The target is a GatB/Yqey domain protein from the Microgenomates group.

Target sequence: MIAKTLQTKIGEAMKAHDETRTSTLRLLLSAFNYEQINKQHDLTEEEELAVIRREAKKRKEAVEMYKGAGADDRATKEEAELAILQEYLPPEMGEEELAKIIDEAFTQRKSSRIC

Starting antibody Fv, with heavy (HC) and light (LC) chains each numbered sequentially: VH: QVQLVQSGAEVKKPGSSVKVSCKASGGTSSNLGISWVRQAPGQGLEWMGWIASGFDFVNYAQKFQGRVIITADESSNTAYMELNSLKSEDTAVYYCAKGPEDDVDGRSYYSDEGLDIWGQGTMVTVSS VL: DIVLTQTPLSLPVSLGDQASISCRSSQSLVDIYGDNALHWYLQKPGQSPKLLIYKASNRYSGVPDRFSGSGSGTDFTLKISRVEAEDLGVYFCSQSKSIHSTTFGAGTKLELK

Co-folded model of the target and the binder:
Amino acid sequence: MIAKTLQTKIGEAMKAHDETRTSTLRLLLSAFNYEQINKQHDLTEEEELAVIRREAKKRKEAVEMYKGAGADDRATKEEAELAILQEYLPPEMGEEELAKIIDEAFTQRKSSRIC
Amino acid sequence: QVQLVQSGAEVKKPGSSVKVSCKASGGTSSNLGISWVRQAPGQGLEWMGWIASGFDFVNYAQKFQGRVIITADESSNTAYMELNSLKSEDTAVYYCAKGPEDDVDGRSYYSDEGLDIWGQGTMVTVSS
Amino acid sequence: DIVLTQTPLSLPVSLGDQASISCRSSQSLVDIYGDNALHWYLQKPGQSPKLLIYKASNRYSGVPDRFSGSGSGTDFTLKISRVEAEDLGVYFCSQSKSIHSTTFGAGTKLELK
């Protein structure tokens, strides 16, 4: 269960003076706590992954908007938070993402990307 | 509850411009995420573009690129849509609308959960 | 350029009938996180559109349970189990797969026979 390890990971990030990781993982822990209250039970692994995906999607969309606005410094901050959240997503997501890129390259071969 | 209140109806001549305002009230966020959607008489809905003011981000539908300017004034919680070089086919009701927002650590994130709050609409008539 | 095709464009019904409205997308609306970015709206005469269903199957707050949405990928359906007079109007699907843009279907007019 990811939630059980999260407090330990926060402590490690604090000791390392990793401010971005510390704040990102605290926000994730808060999101888990809100979801647990709403569901009125401990989260299953699938429910934990759904919360992480939701939090990651927020950052991914923010990166796209900041880059579109030319605010690269703010985009870099959101990218760093996204990368931290993605550490908790399953490896097969990366494989599905790659397969999707290959399919899009094979069928489209255009500059279209996530937008 | 958040409400979107739009400026009143306008009658314009071809070749002129119109600027419609959309004031958000009852919200908690200083940032504005506002979409603009129009509807010609008897026709469907047509998305024109949106502004995410907390990100300094604006995007326009390709059809309106070059003719529409969407801005926001965060101090007054008001968004604006300006449409230039008006033609008779621009006669329509213009809506502003917003979706859910989630404030996290002083940043607003916008949810892809549809447009749940709509303004009352602003009729713009383009005639000679 | 995601195109949404609604069928039928006009749906005559009697009160109490079941109604079914289709929305087909030219591209998959499933993102890498598994969400379908497809939403349904009802517009009654003289009113602003109102959100009914978001992310294909989630009823918006206050929407009666006779409304249900289903589908994934490219094919989506809105069903009304028993049509009431207040359900008459035009139904639009919309997609927002990229937060940067939105498109609407042409609409389906639900009207009395």

Nothing was measured in the lab, so every structure and outcome here is a computed prediction.

The first mutant was HC Phe57Tyr + LC Val30Leu + LC Ile99Val. HC Phe57 had rested on target Met65, LC Ile99 on target Glu61 and Met65, and LC Val30 had no stable contact. Together, the swaps yielded a binder predicted to be tighter, and it became the parent, the design to beat. HC Tyr57 added target Gly68, LC Val99 added target Glu64, and LC Leu30 reached target Leu98, Ala99 and Ile102, although HC Asp112 lost a salt bridge to target Lys57. Broader packing may explain the gain, but no single swap can be credited.

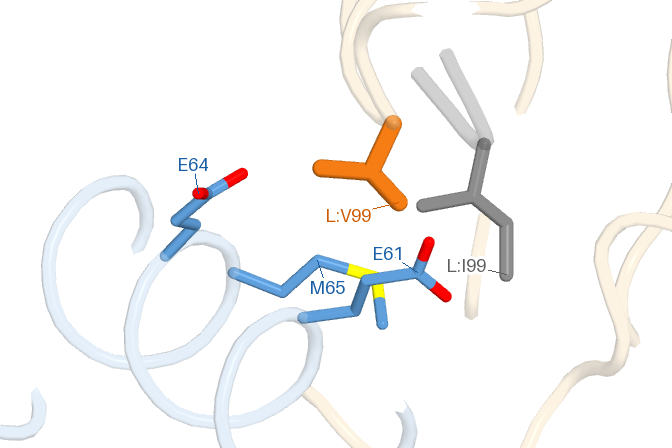
LC Ile99Val beside target Glu61, Glu64 and Met65, with the old side chain gray, the new one orange and target residues blue. Throughout, dashed lines are the polar contacts of just the one model drawn; the text counts only contacts that most of the models share.

HC Tyr109Arg + LC Leu30Met changed that leucine and a CDR-H3 tyrosine that lay against target Lys58 and Ala62 and hydrogen-bonded to target Glu78. The prediction was a looser binder than the parent. HC Arg109 formed salt bridges with target Glu78 and Glu81, but left target Ala62 and sat near the positive target Arg59. LC Met30 held no lasting contact. Lost packing and repulsion may have outweighed the new bridges.

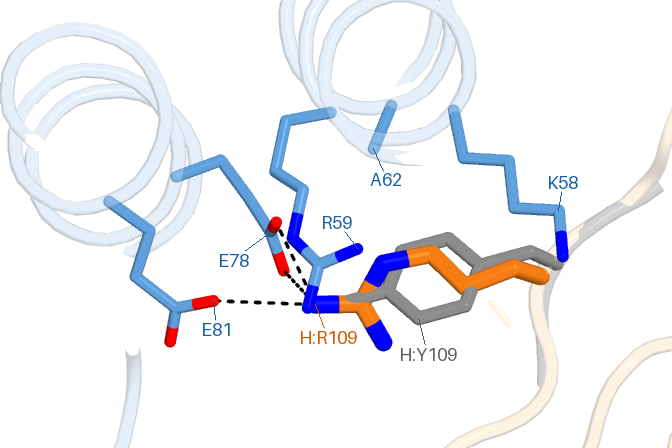
HC Tyr109Arg with target Lys58, Arg59, Ala62, Glu78 and Glu81.

In LC Asp35Asn + LC His100Ala, the aspartate had formed a salt bridge with target Lys57 and the histidine had touched target Glu64. The swaps were estimated to diminish binding greatly, leaving no reliable pose. Asparagine lacks the charge and alanine the reach of the originals, so either could have contributed.

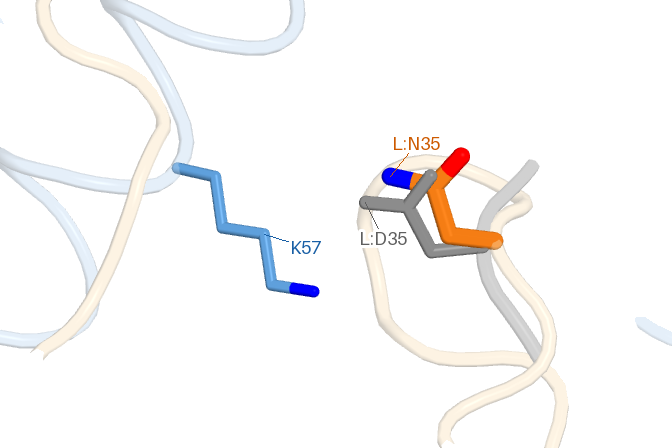
LC Asp35Asn laid onto the parent's pose near target Lys57.

HC Tyr57Asn + HC Asp105Leu + HC Tyr109Phe altered the tyrosine on target Met65 and Gly68, an aspartate against target Leu27, and the tyrosine bonded to target Glu78. On the prediction, this mutant may well bind far less tightly than the parent. It could not be placed with confidence. Losing one tyrosine's ring and the other's hydroxyl were both plausible costs.

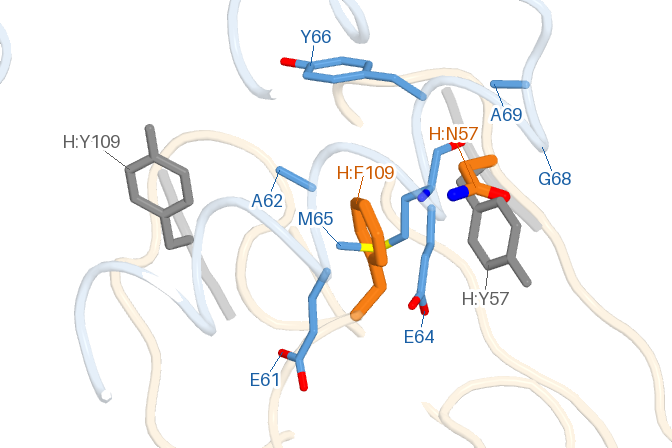
HC Tyr109Phe and HC Tyr57Asn laid onto the parent's pose near target Ala62, Met65 and Gly68.

HC Gly54Leu + HC Phe55Ile + HC Asp102Gln replaced a glycine grazing target Tyr66, a phenylalanine covering target Ala62, Met65 and Tyr66, and an aspartate salt-bridged to target Lys58. Binding was assessed computationally as weaker than the parent's. HC Leu54 only brushed target Arg74, HC Ile55 traded target Ala62 for Ala69, and HC Gln102 held target Lys58 by a hydrogen bond alone. LC Val99 also left target Met65. Shifted packing or the lost charge pair could have been responsible.

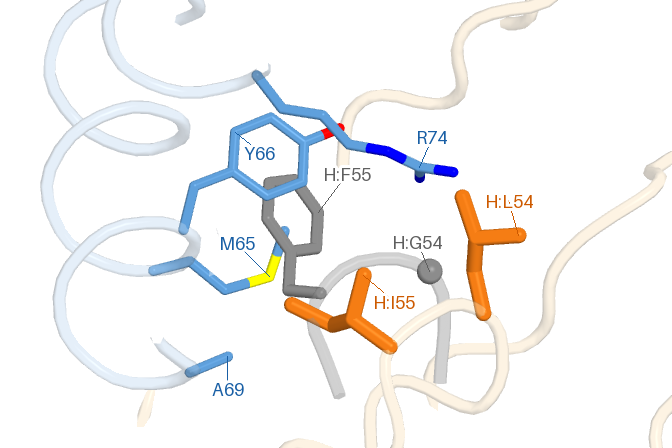
HC Phe55Ile and HC Gly54Leu near target Met65, Tyr66, Ala69 and Arg74, with the parent laid onto the new pose.

LC Tyr33Leu + LC Gly34Val changed a CDR-L1 tyrosine spread over target Arg53, Ala56, Lys57 and Lys60, and a glycine skimming target Leu98 and Ile102. The modelled complex held about as tightly as the parent's, and the parent was kept. LC Leu33 retained all its partners but target Arg53, while LC Val34 grazed target Lys57. That lysine exchanged its bridges to LC Asp31 and Asp35 for one to HC Asp112, suggesting some freedom in which acid meets it.

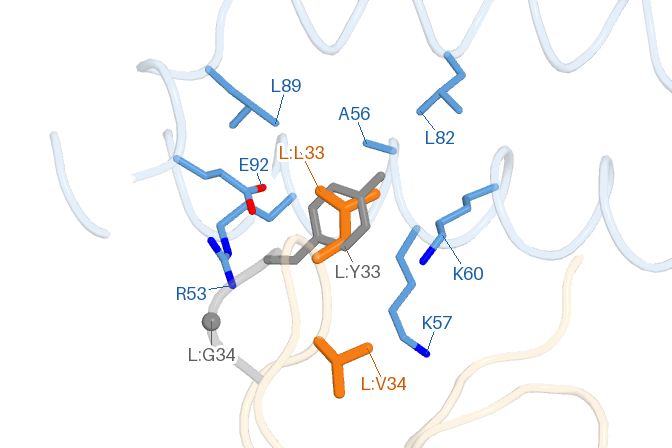
LC Tyr33Leu and LC Gly34Val with target Arg53, Ala56, Lys57 and Lys60.

Next came HC Arg107Tyr + LC Leu30Phe + LC Asp31Ser. The arginine had bridged target Glu78 and Glu81, the leucine had met target Leu98, Ala99 and Ile102, and the aspartate had paired with target Lys57. The swaps yielded a much looser predicted binder, with no dependable pose. Removing complementary charges from both chains was a likely cause, though the bulkier phenylalanine may also have mattered.

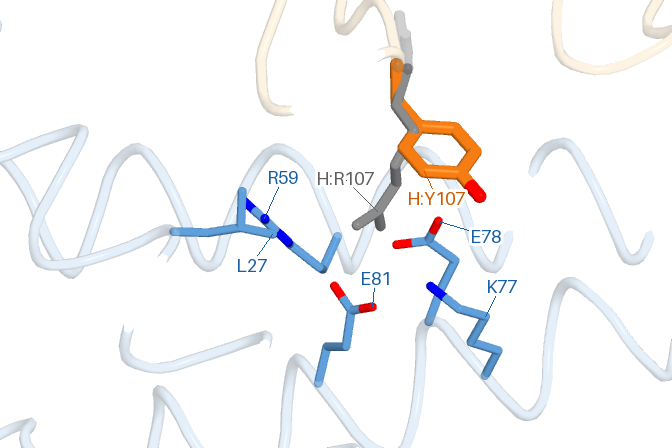
HC Arg107Tyr with target Arg59, Lys77, Glu78 and Glu81.

HC Phe55Gly removed the CDR-H2 side chain lying across target Ala62, Met65 and Tyr66. The predicted outcome was a far looser binder, whose placement was uncertain. Because this swap came alone, it tied the loss to one position. Glycine presumably left the hydrophobic patch uncovered and made the loop more flexible.

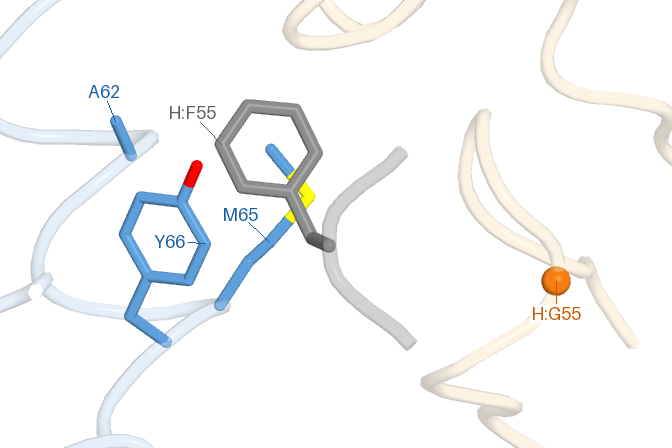
HC Phe55Gly laid onto the parent's pose by target Ala62, Met65 and Tyr66.

HC Tyr57Asp + HC Asp102Arg + LC Asp31Asn changed the tyrosine on target Met65 and Gly68 and the aspartates paired with target Lys58 and Lys57, respectively. Binding was estimated to fall sharply, and no trustworthy pose emerged. In the parent's geometry, an acid would face a methionine, an arginine would face a lysine, and a salt bridge would vanish. Any of these could have hurt.

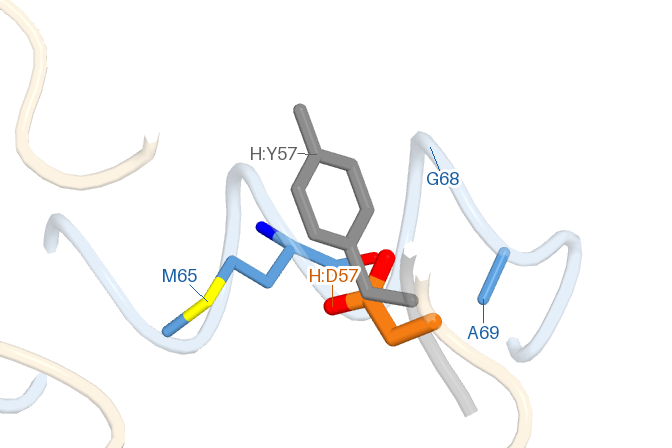
HC Tyr57Asp laid onto the parent's pose near target Met65, Gly68 and Ala69.

LC Ser96Arg replaced a CDR-L3 serine that had no consistent contact with the target. Taken alone, this swap was predicted to tighten binding, and the mutant became the parent. LC Arg96 formed a salt bridge with target Glu61. Its long side chain probably reached a charge that serine could not, without giving up an existing contact.

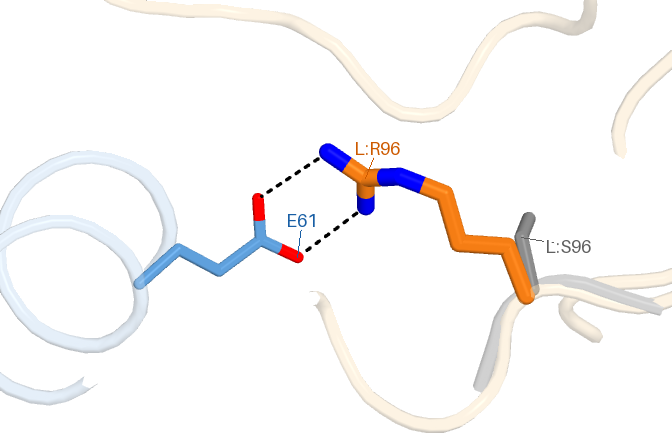
LC Ser96Arg and target Glu61, with the previous parent laid onto the new pose.

LC Ile32Lys changed a residue that, in this parent, leaned on target Glu97. Its computed binding was on par with the parent's, so the swap was not kept. LC Lys32 only glanced off target Gln86 and Glu92 and formed no salt bridge, suggesting a tolerant edge of the interface.

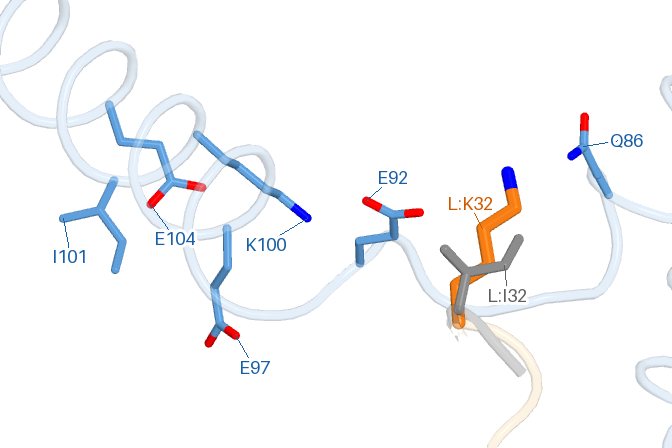
LC Ile32Lys near target Gln86, Glu92 and Glu97.

LC His100Leu replaced the histidine resting against target Glu64. The resulting complex was predicted to hold less tightly than the parent's. LC Leu100 found no steady partner, and neighbouring LC Val99 lost target Glu64 too. A polar ring may have suited that acidic spot better than a purely hydrophobic side chain.

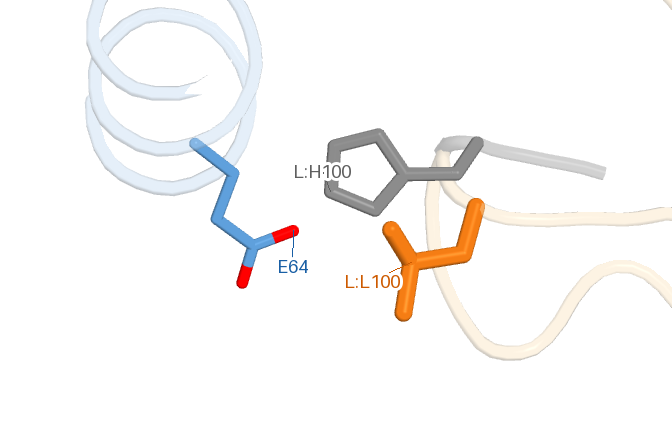
LC His100Leu beside target Glu64.

HC Tyr57Phe + LC Arg96Thr + LC His100Tyr changed the residues meeting target Met65 and Gly68, target Glu61, and target Glu64, respectively. These swaps gave a much looser binder in the prediction, and the pose shifted. HC Phe57 kept only target Met65, LC Thr96 lost contact, and LC Tyr100 hydrogen-bonded to the backbone of target Glu64. Like charges drew together, HC Asp112 with target Glu61 and LC Lys55 with target Lys57. Losing the arginine's bridge probably contributed.

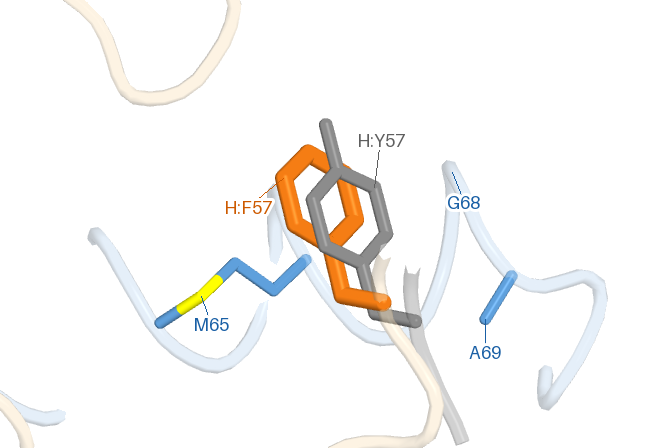
HC Tyr57Phe with target Met65, Gly68 and Ala69.

In HC Asp102Glu + LC Ile32His, the aspartate had both packed against and bridged target Lys58, and the isoleucine had touched target Glu97. The computed verdict was a looser binder than the parent. HC Glu102 kept the bridge but lost the packing, while LC His32 settled on target Glu92. The longer acid may have fitted less snugly, though its effect was not isolated.

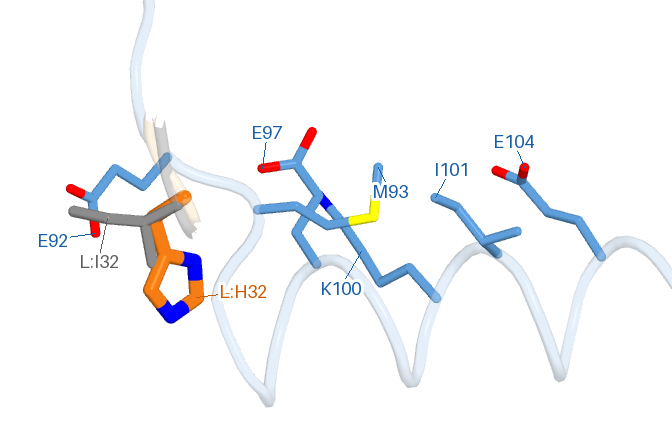
LC Ile32His near target Glu92 and Glu97.

LC Ser98Tyr enlarged a CDR-L3 residue with no regular target contact. This was estimated to weaken binding severely, and no pose was convincing. The contacts did not explain why, but the ring may have crowded the interface or distorted the loop.

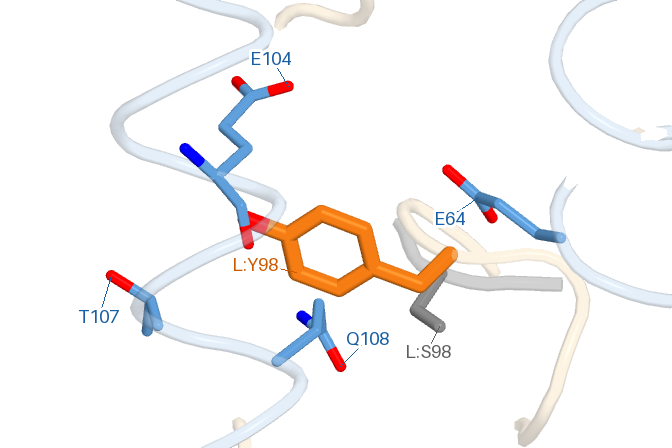
LC Ser98Tyr laid onto the parent's pose near target Glu64, Glu104, Thr107 and Gln108.

HC Phe55Arg changed the phenylalanine on target Ala62, Met65 and Tyr66. By itself, the swap was predicted to leave binding far weaker. Yet HC Arg55 touched the same residues, hydrogen-bonded to target Tyr66 and bridged target Glu78. Nearby, HC Tyr57 lost target Gly68 and HC Tyr109 lost target Ala62. Placing a charge on a hydrophobic patch probably cost more than the new bonds returned.

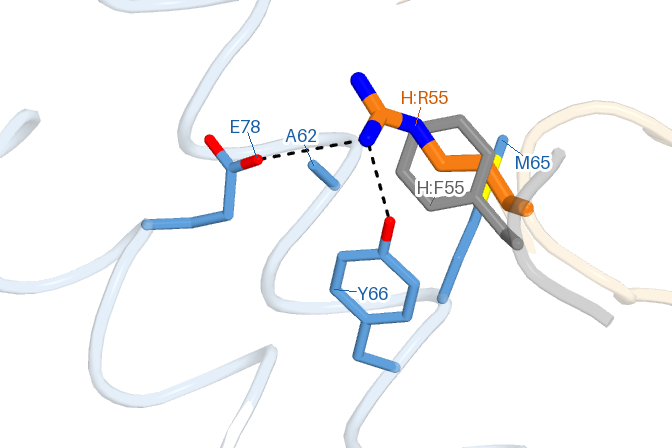
HC Phe55Arg with target Ala62, Met65, Tyr66 and Glu78.

HC Phe55Met + HC Asp103Leu replaced that same phenylalanine and a CDR-H3 aspartate with no settled contact. Predicted binding was stronger than the parent's, and both swaps were kept. HC Met55 still covered target Ala62, Met65 and Tyr66, HC Leu103 made no steady contact, and HC Tyr57 slipped off target Gly68. The contacts did not account for the gain. Flexible, nonpolar methionine may have fitted the patch better, or the leucine may have acted indirectly.

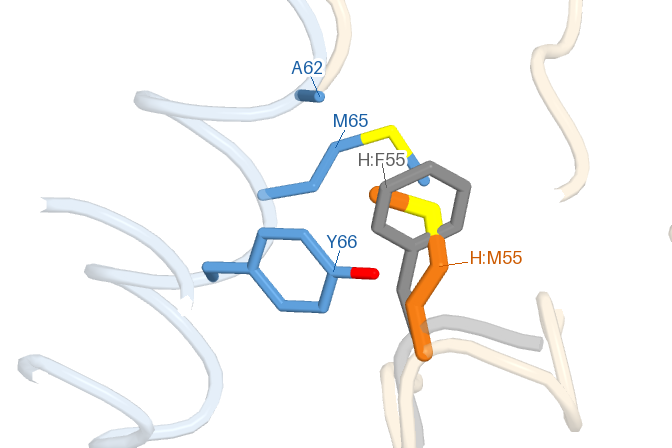
HC Phe55Met with target Ala62, Met65 and Tyr66.

That mutant was the best overall, with a confidently modelled interface and predicted binding far stronger than the starting antibody's. It carried HC Phe55Met + HC Phe57Tyr + HC Asp103Leu + LC Val30Leu + LC Ser96Arg + LC Ile99Val.

Final sequence: VH: QVQLVQSGAEVKKPGSSVKVSCKASGGTSSNLGISWVRQAPGQGLEWMGWIASGMDYVNYAQKFQGRVIITADESSNTAYMELNSLKSEDTAVYYCAKGPEDLVDGRSYYSDEGLDIWGQGTMVTVSS VL: DIVLTQTPLSLPVSLGDQASISCRSSQSLLDIYGDNALHWYLQKPGQSPKLLIYKASNRYSGVPDRFSGSGSGTDFTLKISRVEAEDLGVYFCSQRKSVHSTTFGAGTKLELK

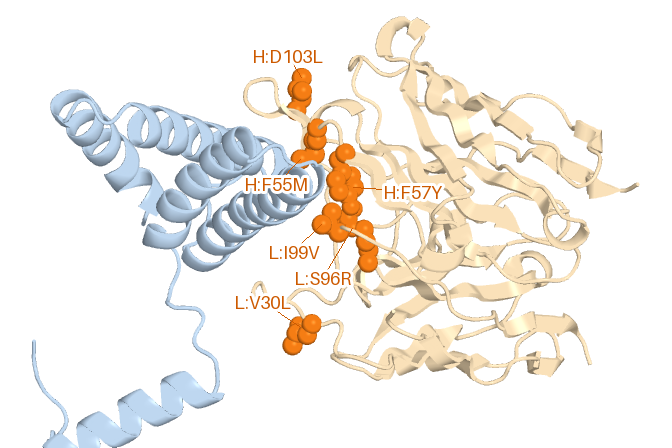
The final complex, with the target pale blue, the binder pale orange and side chains differing from the start as orange spheres.

The predictions favored a hydrophobic centre ringed by matched charges. Target Ala62, Met65 and Tyr66 called for a sizeable nonpolar side chain at HC 55, either methionine or phenylalanine, with HC Trp50, HC Tyr57 and LC Val99 also covering target Met65. Around that centre, the clearest gain came from LC Arg96 pairing with target Glu61. The best design also set HC Asp102 against target Lys58, LC Asp31 and Asp35 against target Lys57, and HC Arg107 and Tyr109 against target Glu78, though these positions were only changed alongside others. LC 32 was tolerant, and LC 33 accepted leucine in a paired swap.

The predictions argued against glycine or arginine at HC 55, tyrosine at LC 98 and leucine in place of LC His100. New salt bridges were favored when they supplemented the existing packing, and disfavored when they came at its expense.